# A minibinder against a helical face of a DUF1844 protein

A lone phenylalanine is the only aromatic residue in the site studied here, on a DUF1844 domain-containing protein from Actinomycetota. It stands on a mostly helical surface of small and aliphatic side chains, broken by a glutamine and edged by an arginine and several aspartates.

Target sequence: MAEGAVPTEQELLESLDRIGVADVLVQALATTASIGFRRVSADTRDLPQVRLAIEALRALEPVLRESGADEAVVRDLEQARMNLQLAYAKAVTEHEQQPSDDGV

Starting binder, 92 residues: SSNEVAEEAAETWKEKAKTSKGEAKVFALFMEALLKVFLDREESVKVFDKVAEMLKNKPGIRDLAYLQFIRLIYAQGDKKTALKLLDRMIKQ

The predicted pose of the binder on its target:
Amino acid sequence: MAEGAVPTEQELLESLDRIGVADVLVQALATTASIGFRRVSADTRDLPQVRLAIEALRALEPVLRESGADEAVVRDLEQARMNLQLAYAKAVTEHEQQPSDDGV
Amino acid sequence: SSNEVAEEAAETWKEKAKTSKGEAKVFALFMEALLKVFLDREESVKVFDKVAEMLKNKPGIRDLAYLQFIRLIYAQGDKKTALKLLDRMIKQ
């Protein structure tokens, strides 16, 4: 009776074995998105890396959705991708408008 | 500011975490912590400590989060912080 209220070491180890592909993908895509936001920022801009992050998010979000990942997590990740796409578009426009940096 | 996009994103996740529960809250805090690695390393670690505490009953998932976070810090050149966090992960 009392033994059943506290998980055994075996029960804890079995919990660890439940890591799925979705768990790995969620964390990897979170990291991918954060790198994208870093690389779209003017100080550390690397637009090819931003585009790669956007493409990876777009390709793998359907896999996450079908995996049964938490719906709110998937939606929030999709929103992050869309925000990154908006920031990317603004960054491209800034290059086309010829910033005044040469005036220094 | 040249980091305005990353800063705004980090603040958005911070606010989203306040109104989220369960896995969505953990995810929002994790996003805030990851973005803050580039902005404010000390605050990033404090936010990550909240993520780790929320995952204390899911040690496999917690260890995955630690390793992703540690790799990003290490990639930024802060090997000392990365090693301290690795030690923390192992001793918890």
């Amino acid at each position: 009776m009392a033994e059943g209220a506290v998980p055994t070491e075996q029960e804890l180890l079995e919990s660890l074995d439940r890591i799925g592909v979705a768990d790995v993908l969620v964390q990897a895509l979170a990291t991918t998105a954060s790198i994208g936001f870093r690389r779209v920022s003017a100080d550390t801009r690397d637009l090819p890396q931003v585009r790669l992050a956007i493409e990876a998010l777009r390709a793998l979000e359907p896999v996450l959705r079908e995996s049964g990942a938490d719906e709110a997590v998937v939606r929030d990740l999709e929103q992050a991708r869309m925000n990154l796409q908006l920031a990317y578009a603004k960054a491209v426009t800034e290059h086309e408008q010829q910033p005044s940096d040469d005036g220094v | 500011s040249s980091n305005e996009v990353a800063e705004e994103a980090a603040e958005t996740w911070k606010e989203k975490a306040k109104t989220s529960k369960g896995e969505a809250k953990v995810f929002a805090l994790f996003m805030e912590a990851l973005l803050k690695v580039f902005l404010d390393r000390e605050e990033s670690v404090k936010v990550f400590d909240k993520v780790a505490e929320m995952l204390k009953n899911k040690p496999g998932i917690r260890d995955l989060a630690y390793l992703q976070f540690i790799r990003l810090i290490y990639a930024q050149g802060d090997k000392k912080t990365a090693l301290k966090l690795l030690d923390r992960m192992i001793k918890q």

Nothing was tested in the laboratory, so all structures and effects on binding are model predictions.

At the start, the binder's N-terminal loop met target A42 and D43, and its helix 1 ran from target V40 and F37 to D76. Helix 2 covered the surface around target A30, while helix 4 made backbone hydrogen bonds to target Q27. Each trial mutated the parent sequence, meaning the best design up to that point.

## Helix 2 and the N-terminal end

Trial 1 made F27Y in helix 2, where the phenylalanine lay against target V26, A30, V73, D76 and L77. The mutation was predicted to be harmful and was dropped. No reliable bound arrangement emerged, but this largely nonpolar patch may have been a costly place to bury a hydroxyl group.

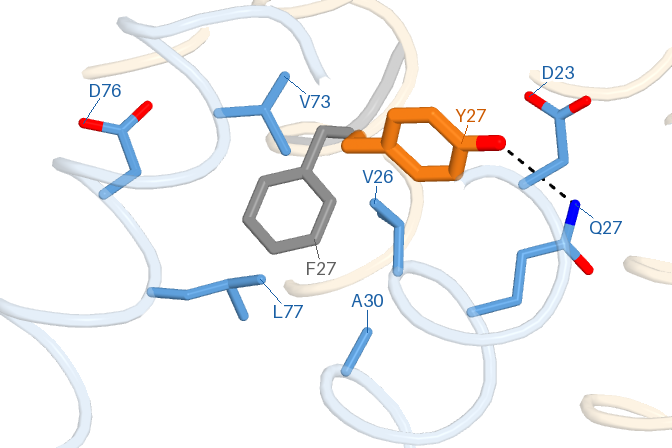
F27Y near target V26, A30, V73, D76 and L77, with the old side chain in gray, the new one in orange and target residues in blue. Only one of the repeated predictions is pictured each time, with dashes for its possible hydrogen bonds; some don't hold up in repeat predictions, and the text doesn't count them.

Trial 2 combined S2N, A9L, F38L and Q68I. Binder S2 had hydrogen-bonded to target A42 and D43, while A9, F38 and Q68 had touched target F37, R38 and Q27, respectively. The variant was a far poorer predicted binder and was discarded. It could not be placed on the target with confidence, leaving both the cause and the responsible mutation unknown.

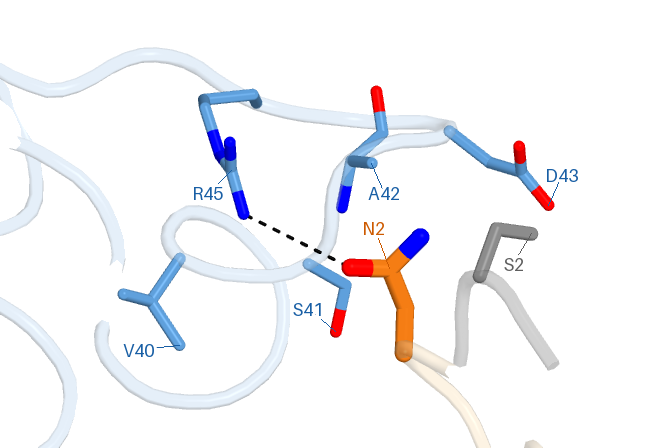
S2N beside target S41, A42 and D43.

Trial 3 introduced V5P near the start of helix 1, replacing a valine that rested on target F37 and V40. This was predicted to be helpful, and the variant became the parent sequence. P5 sat against target V40 and S41. Elsewhere, binder A6 reached target F37 and binder Q76 hydrogen-bonded to target R38, while binder F27 lost contact with target D76. Proline often suits the first turn of a helix, and its compact, rigid ring may have settled this end against the target.

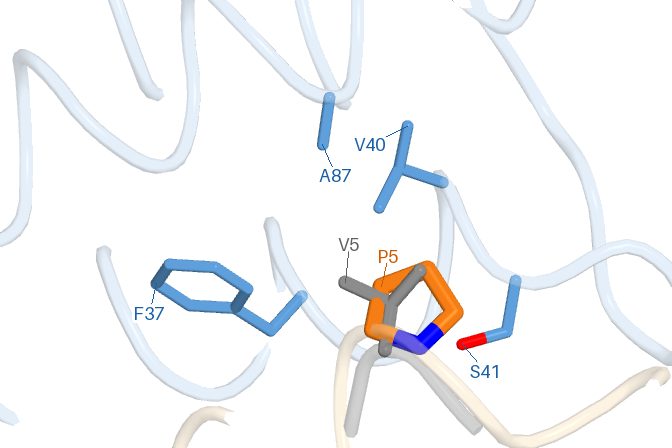
V5P with target F37, V40 and S41.

Trial 4 made F27L, at a ring that now contacted target V26, A30, V73 and L77. The result was expected to be a stronger binder, so F27L joined V5P in the parent sequence. Leucine kept only target V73 and L77. Binder W13 gained target A80, while binder A6 and F38 lost their packing against target F37 and S34, respectively. A somewhat smaller nonpolar side chain may have let the helices seat better, despite touching less of the target itself.

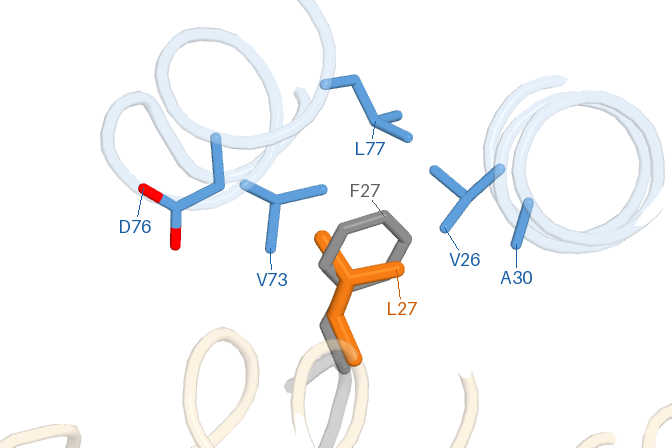
F27L among target V26, A30, V73 and L77.

Trial 5 brought together A6K, K16R, E23K and A65V. The backbones of binder A6 and A65 had hydrogen-bonded to target S41 and Q27, respectively. Binder K16 had formed a salt bridge with target D76, and E23 had lain beside target D70. The set was predicted to be severely damaging and was not kept. No dependable complex was obtained. Crowding at the two alanine positions is plausible, but their effects could not be separated from the others.

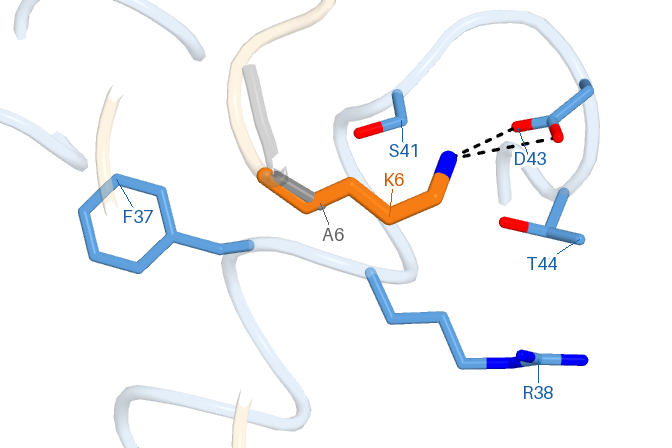
A6K near target F37, R38 and S41.

## The charged edges

Trial 6 tested Q76E in binder helix 4, where the glutamine only grazed target R38. The mutation was predicted to be harmless but brought no gain, and the parent sequence stayed as it was. The glutamate lay against R38 and formed a salt bridge with it. At the edge of an interface, such a pair may do little more than repay the cost of displacing water.

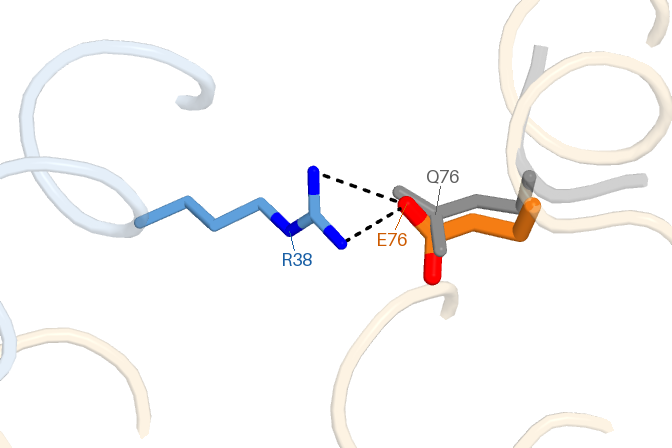
Binder Q76E opposite target R38.

Trial 7 made E23L in helix 2, removing a glutamate that touched target D70 despite their like charges. The variant was expected to be a much weaker binder, so E23 stayed. Leucine still contacted D70, and binder A6 regained target F37. These contacts do not explain the loss. Glutamate may have favored the start of the binder's helix or suited a position exposed to water.

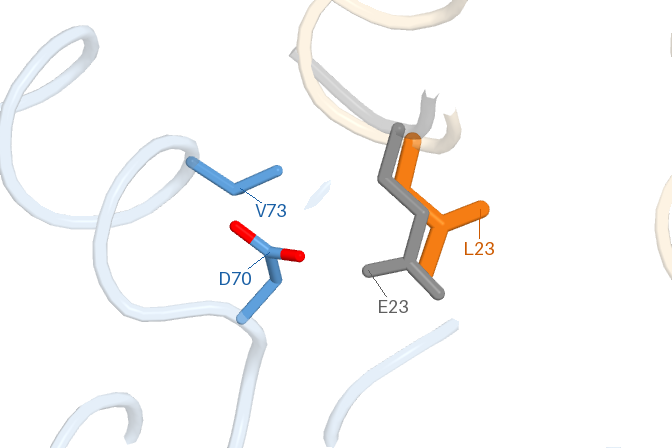
E23L next to target D70 and V73.

## The surface from target A30 to V40

Trial 8 placed L34V in helix 2, where leucine covered target A30. It was predicted to be very harmful and was set aside. Valine contacted target S34 instead. Being shorter and branched near the backbone, it probably could not reach the small alanine, and it is also less favorable in a helix.

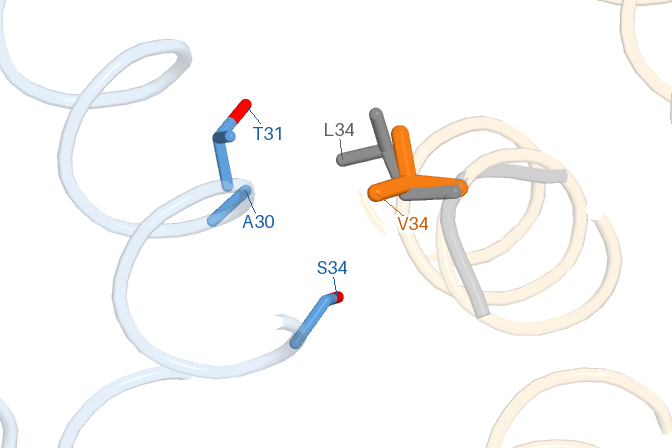
Binder L34V facing target A30, T31 and S34.

Trial 9 tried P5M, replacing the proline that sat on target V40 and S41. This gave a far poorer predicted binder, and proline was retained. Methionine kept V40, left S41 and extended to target A87 and K90. The extra reach apparently did not make up for the local fit or rigidity of proline.

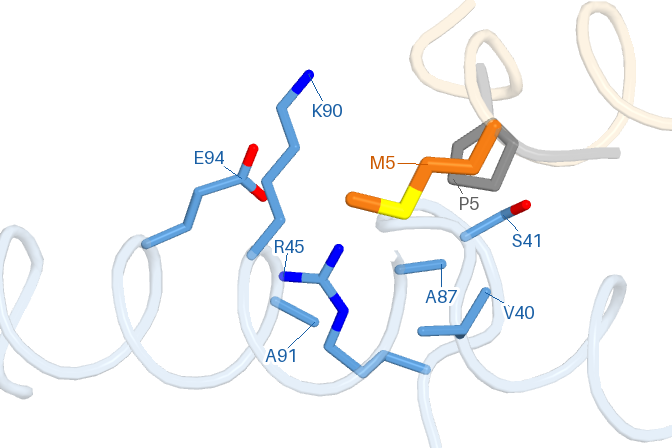
P5M with target V40, S41, A87 and K90.

Trial 10 made M31L at another helix 2 residue lying over target A30. The mutation was predicted to be damaging and was not adopted. Leucine still touched A30, and binder A6, F38 and L64 picked up target F37, S34 and I19, respectively. The added contacts do not account for the outcome, though flexible methionine may have fitted this shallow surface better than branched leucine.

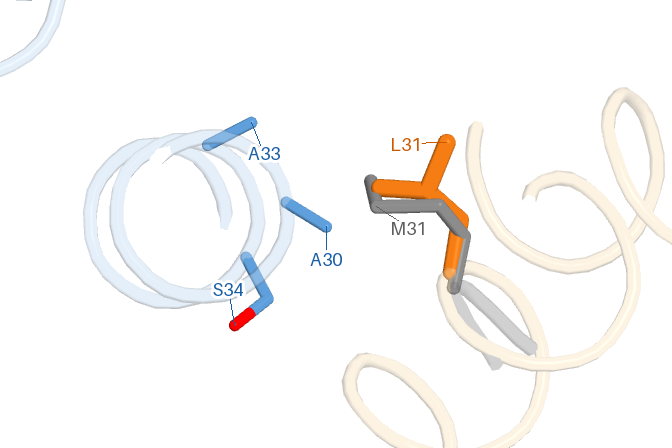
M31L over target A30, A33 and S34.

Trial 11 combined P5Y, F38E, L64N and Q76Y. Binder P5 had contacted target V40 and S41, and L64 had contacted target V24 and Q27. Binder F38 had leaned on target R38, which Q76 only brushed. The variant was expected to be a weaker binder and was dropped.

Y5 touched target V40, A87 and K90 and hydrogen-bonded to E94. Binder E38 formed a salt bridge with target R38, against which Y76 also rested. Binder N64 met target I19 and hydrogen-bonded to Q27. The new polar pairings may not have compensated for losing proline and nonpolar packing, although no single mutation could be blamed.

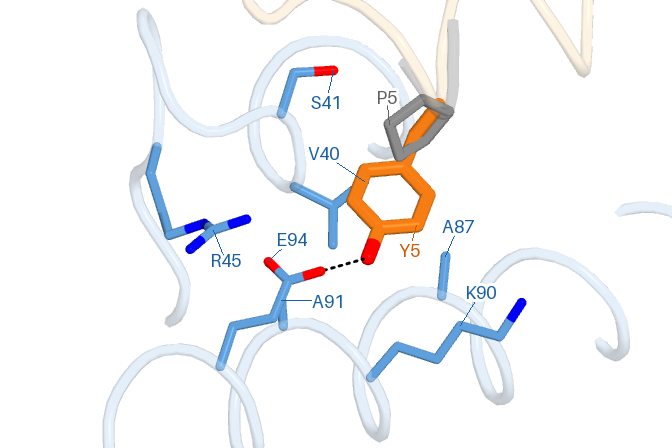
P5Y near target V40, A87, K90 and E94.

Trial 12 made K16A, E23P, L34N and V47L. The first three positions had engaged target D76, D70 and A30, respectively, whereas V47 in helix 3 had no lasting target contact. Together they were predicted to be highly damaging, and none was kept. A16 lost the salt bridge, P23 still touched target D70, N34 merely skimmed target A30, T31 and S34, and L47 stayed out of steady contact. Losing a charge pair and central nonpolar packing could both have contributed.

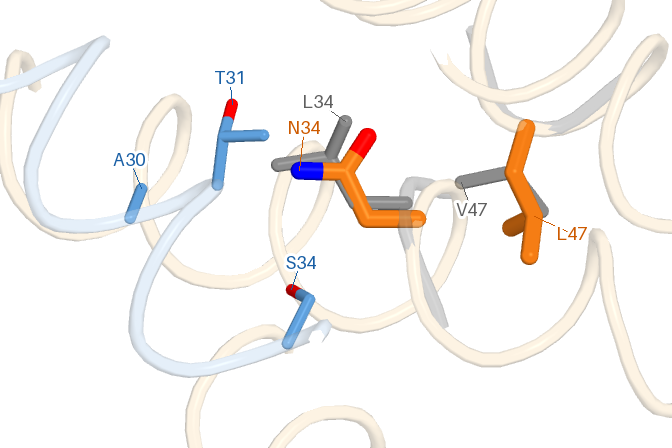
Binder L34N and V47L, with target A30, T31 and S34.

Trial 13 introduced A9V in helix 1, where alanine lay against target F37. The variant was a much poorer predicted binder, leaving the parent sequence unchanged. Valine still met F37, but binder W13 lost target A80. The added bulk probably propped helix 1 away from the target, which would also fit the result of the set containing A9L in trial 2.

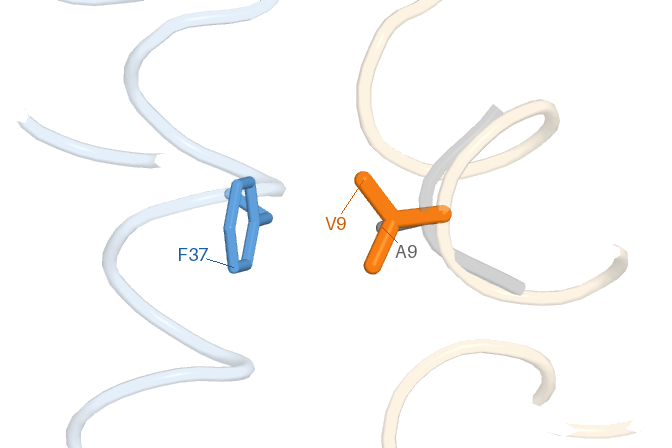
A9V against target F37.

## Helix 4 and the neighboring contacts

Trial 14 made I61S in helix 4. The isoleucine side chain had touched target D23, while its backbone hydrogen-bonded to target Q27. The mutation was predicted to be tolerated, with essentially no change, and was not carried forward. Serine lost the D23 contact but preserved the hydrogen bond, suggesting that the side chain contributed little here.

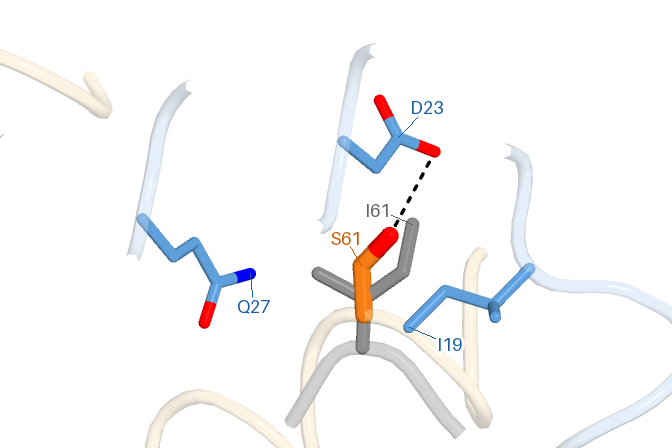
I61S near target I19, D23 and Q27.

Trial 15 combined A6M, I61V, Q68H and R88K. The backbone of binder A6 had hydrogen-bonded to target S41, and I61 had met target D23 and Q27. Binder Q68 had lightly touched target Q27 and T31, and R88 in helix 5 had no steady target partner. The set was predicted to be advantageous, and all four mutations entered the parent sequence.

M6 lay across target F37 and R38, while H68 rested on target Q27 and A28 and hydrogen-bonded to T31. V61 kept the isoleucine's contacts, K88 made none that lasted, and binder S2 recovered a hydrogen bond to target D43. The contacts of M6 and H68 offer a plausible explanation, but neither mutation was tested alone.

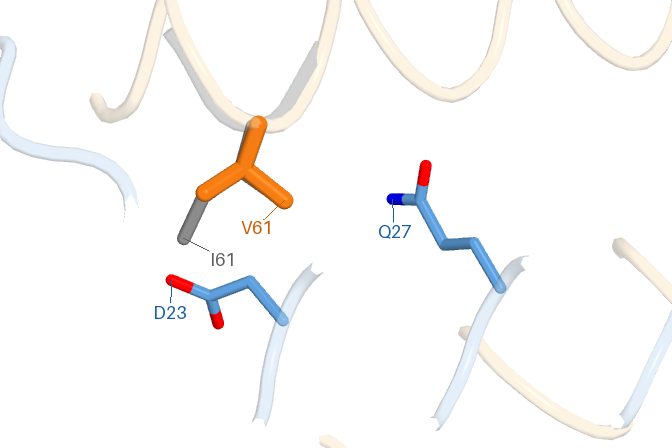
I61V beside target D23 and Q27.

Trial 16 made M6W, A24P, L27V and L35M. Binder M6 had covered target F37 and R38, and A24 had grazed target A72, V73 and D76. Binder L27 had met target V73 and L77, and L35 had met target S34 and F37. The variant was expected to be a far weaker binder and was rejected. Its position on the target was too uncertain to assign contacts. A bulky tryptophan, a proline in helix 2 or shortened reach at position 27 could each have disturbed the fit.

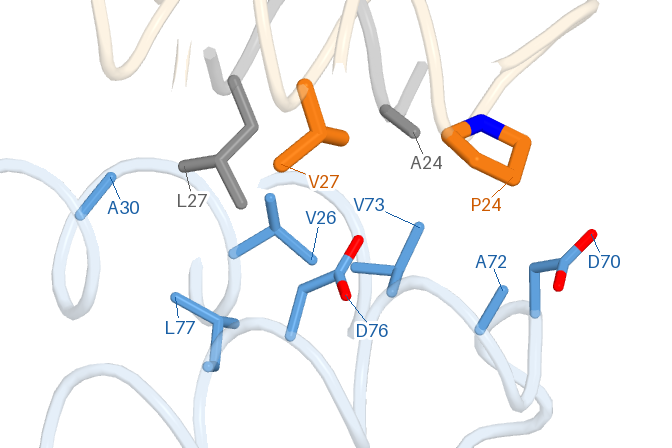
L27V and A24P near target A72, V73, D76 and L77.

Trial 17 combined E23R, L34F, F38Y and L64V. Binder E23, L34 and F38 had touched target D70, A30 and R38, respectively, and L64 had touched target V24 and Q27. The combination was predicted to be harmful and was not kept.

R23 and Y38 retained their partners, F34 shifted to target T31, and V64 held only target Q27. Binder M31 gained target S34, but H68 lost target A28 and its hydrogen bond to T31, and binder Q76 lost its hydrogen bond to target R38. The ring of F34 may have displaced H68, though the trial did not isolate that effect.

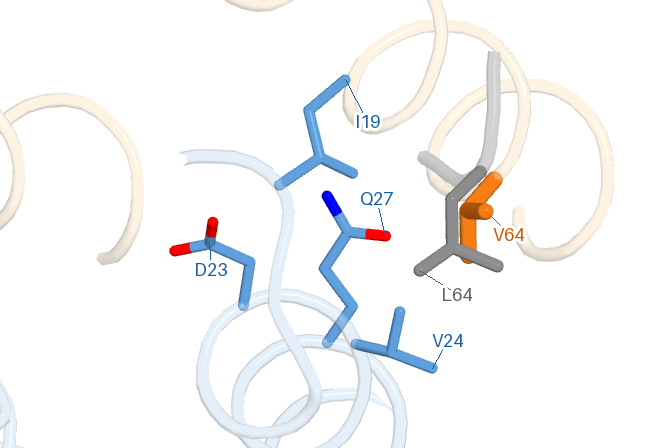
L64V with target V24 and Q27.

## The whole interface

The best design came from trial 15 and carried V5P, A6M, F27L, I61V, Q68H and R88K. It was a far better predicted binder than the starting design, with a confidently modelled interface.

Final sequence: SSNEPMEEAAETWKEKAKTSKGEAKVLALFMEALLKVFLDREESVKVFDKVAEMLKNKPGVRDLAYLHFIRLIYAQGDKKTALKLLDKMIKQ

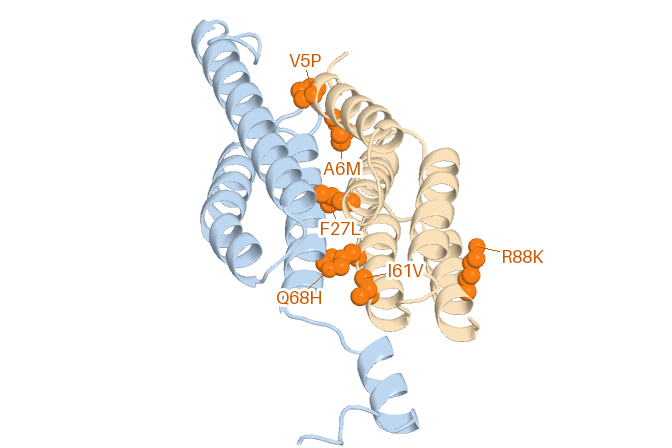
The final complex, with the target in pale blue, the binder in pale orange and side chains that differ from the start as orange spheres.

Around target F37 and V40, the predictions favored proline at binder position 5 and a small alanine at 9, with larger residues faring poorly at both. Over target A30 they favored the long nonpolar side chains of M31 and L34. Against target V73 and L77 they preferred leucine at 27 to either aromatic residue tried.

The favored design also held target Q27 through the backbone of binder positions 61 and 65, and target D76 through W13 and K16. Its methionine at 6 and histidine at 68 were supported only as part of a group. The side chains at binder positions 61 and 76 appeared more forgiving.

The predictions argued against valine at 9 or 34, leucine at 31, and replacing E23 with leucine merely to remove a like-charge pairing. New salt bridges to target R38 brought no evident predicted gain. Overall, they favored side chains sized to the target's nonpolar surface over those that simply touched more of it.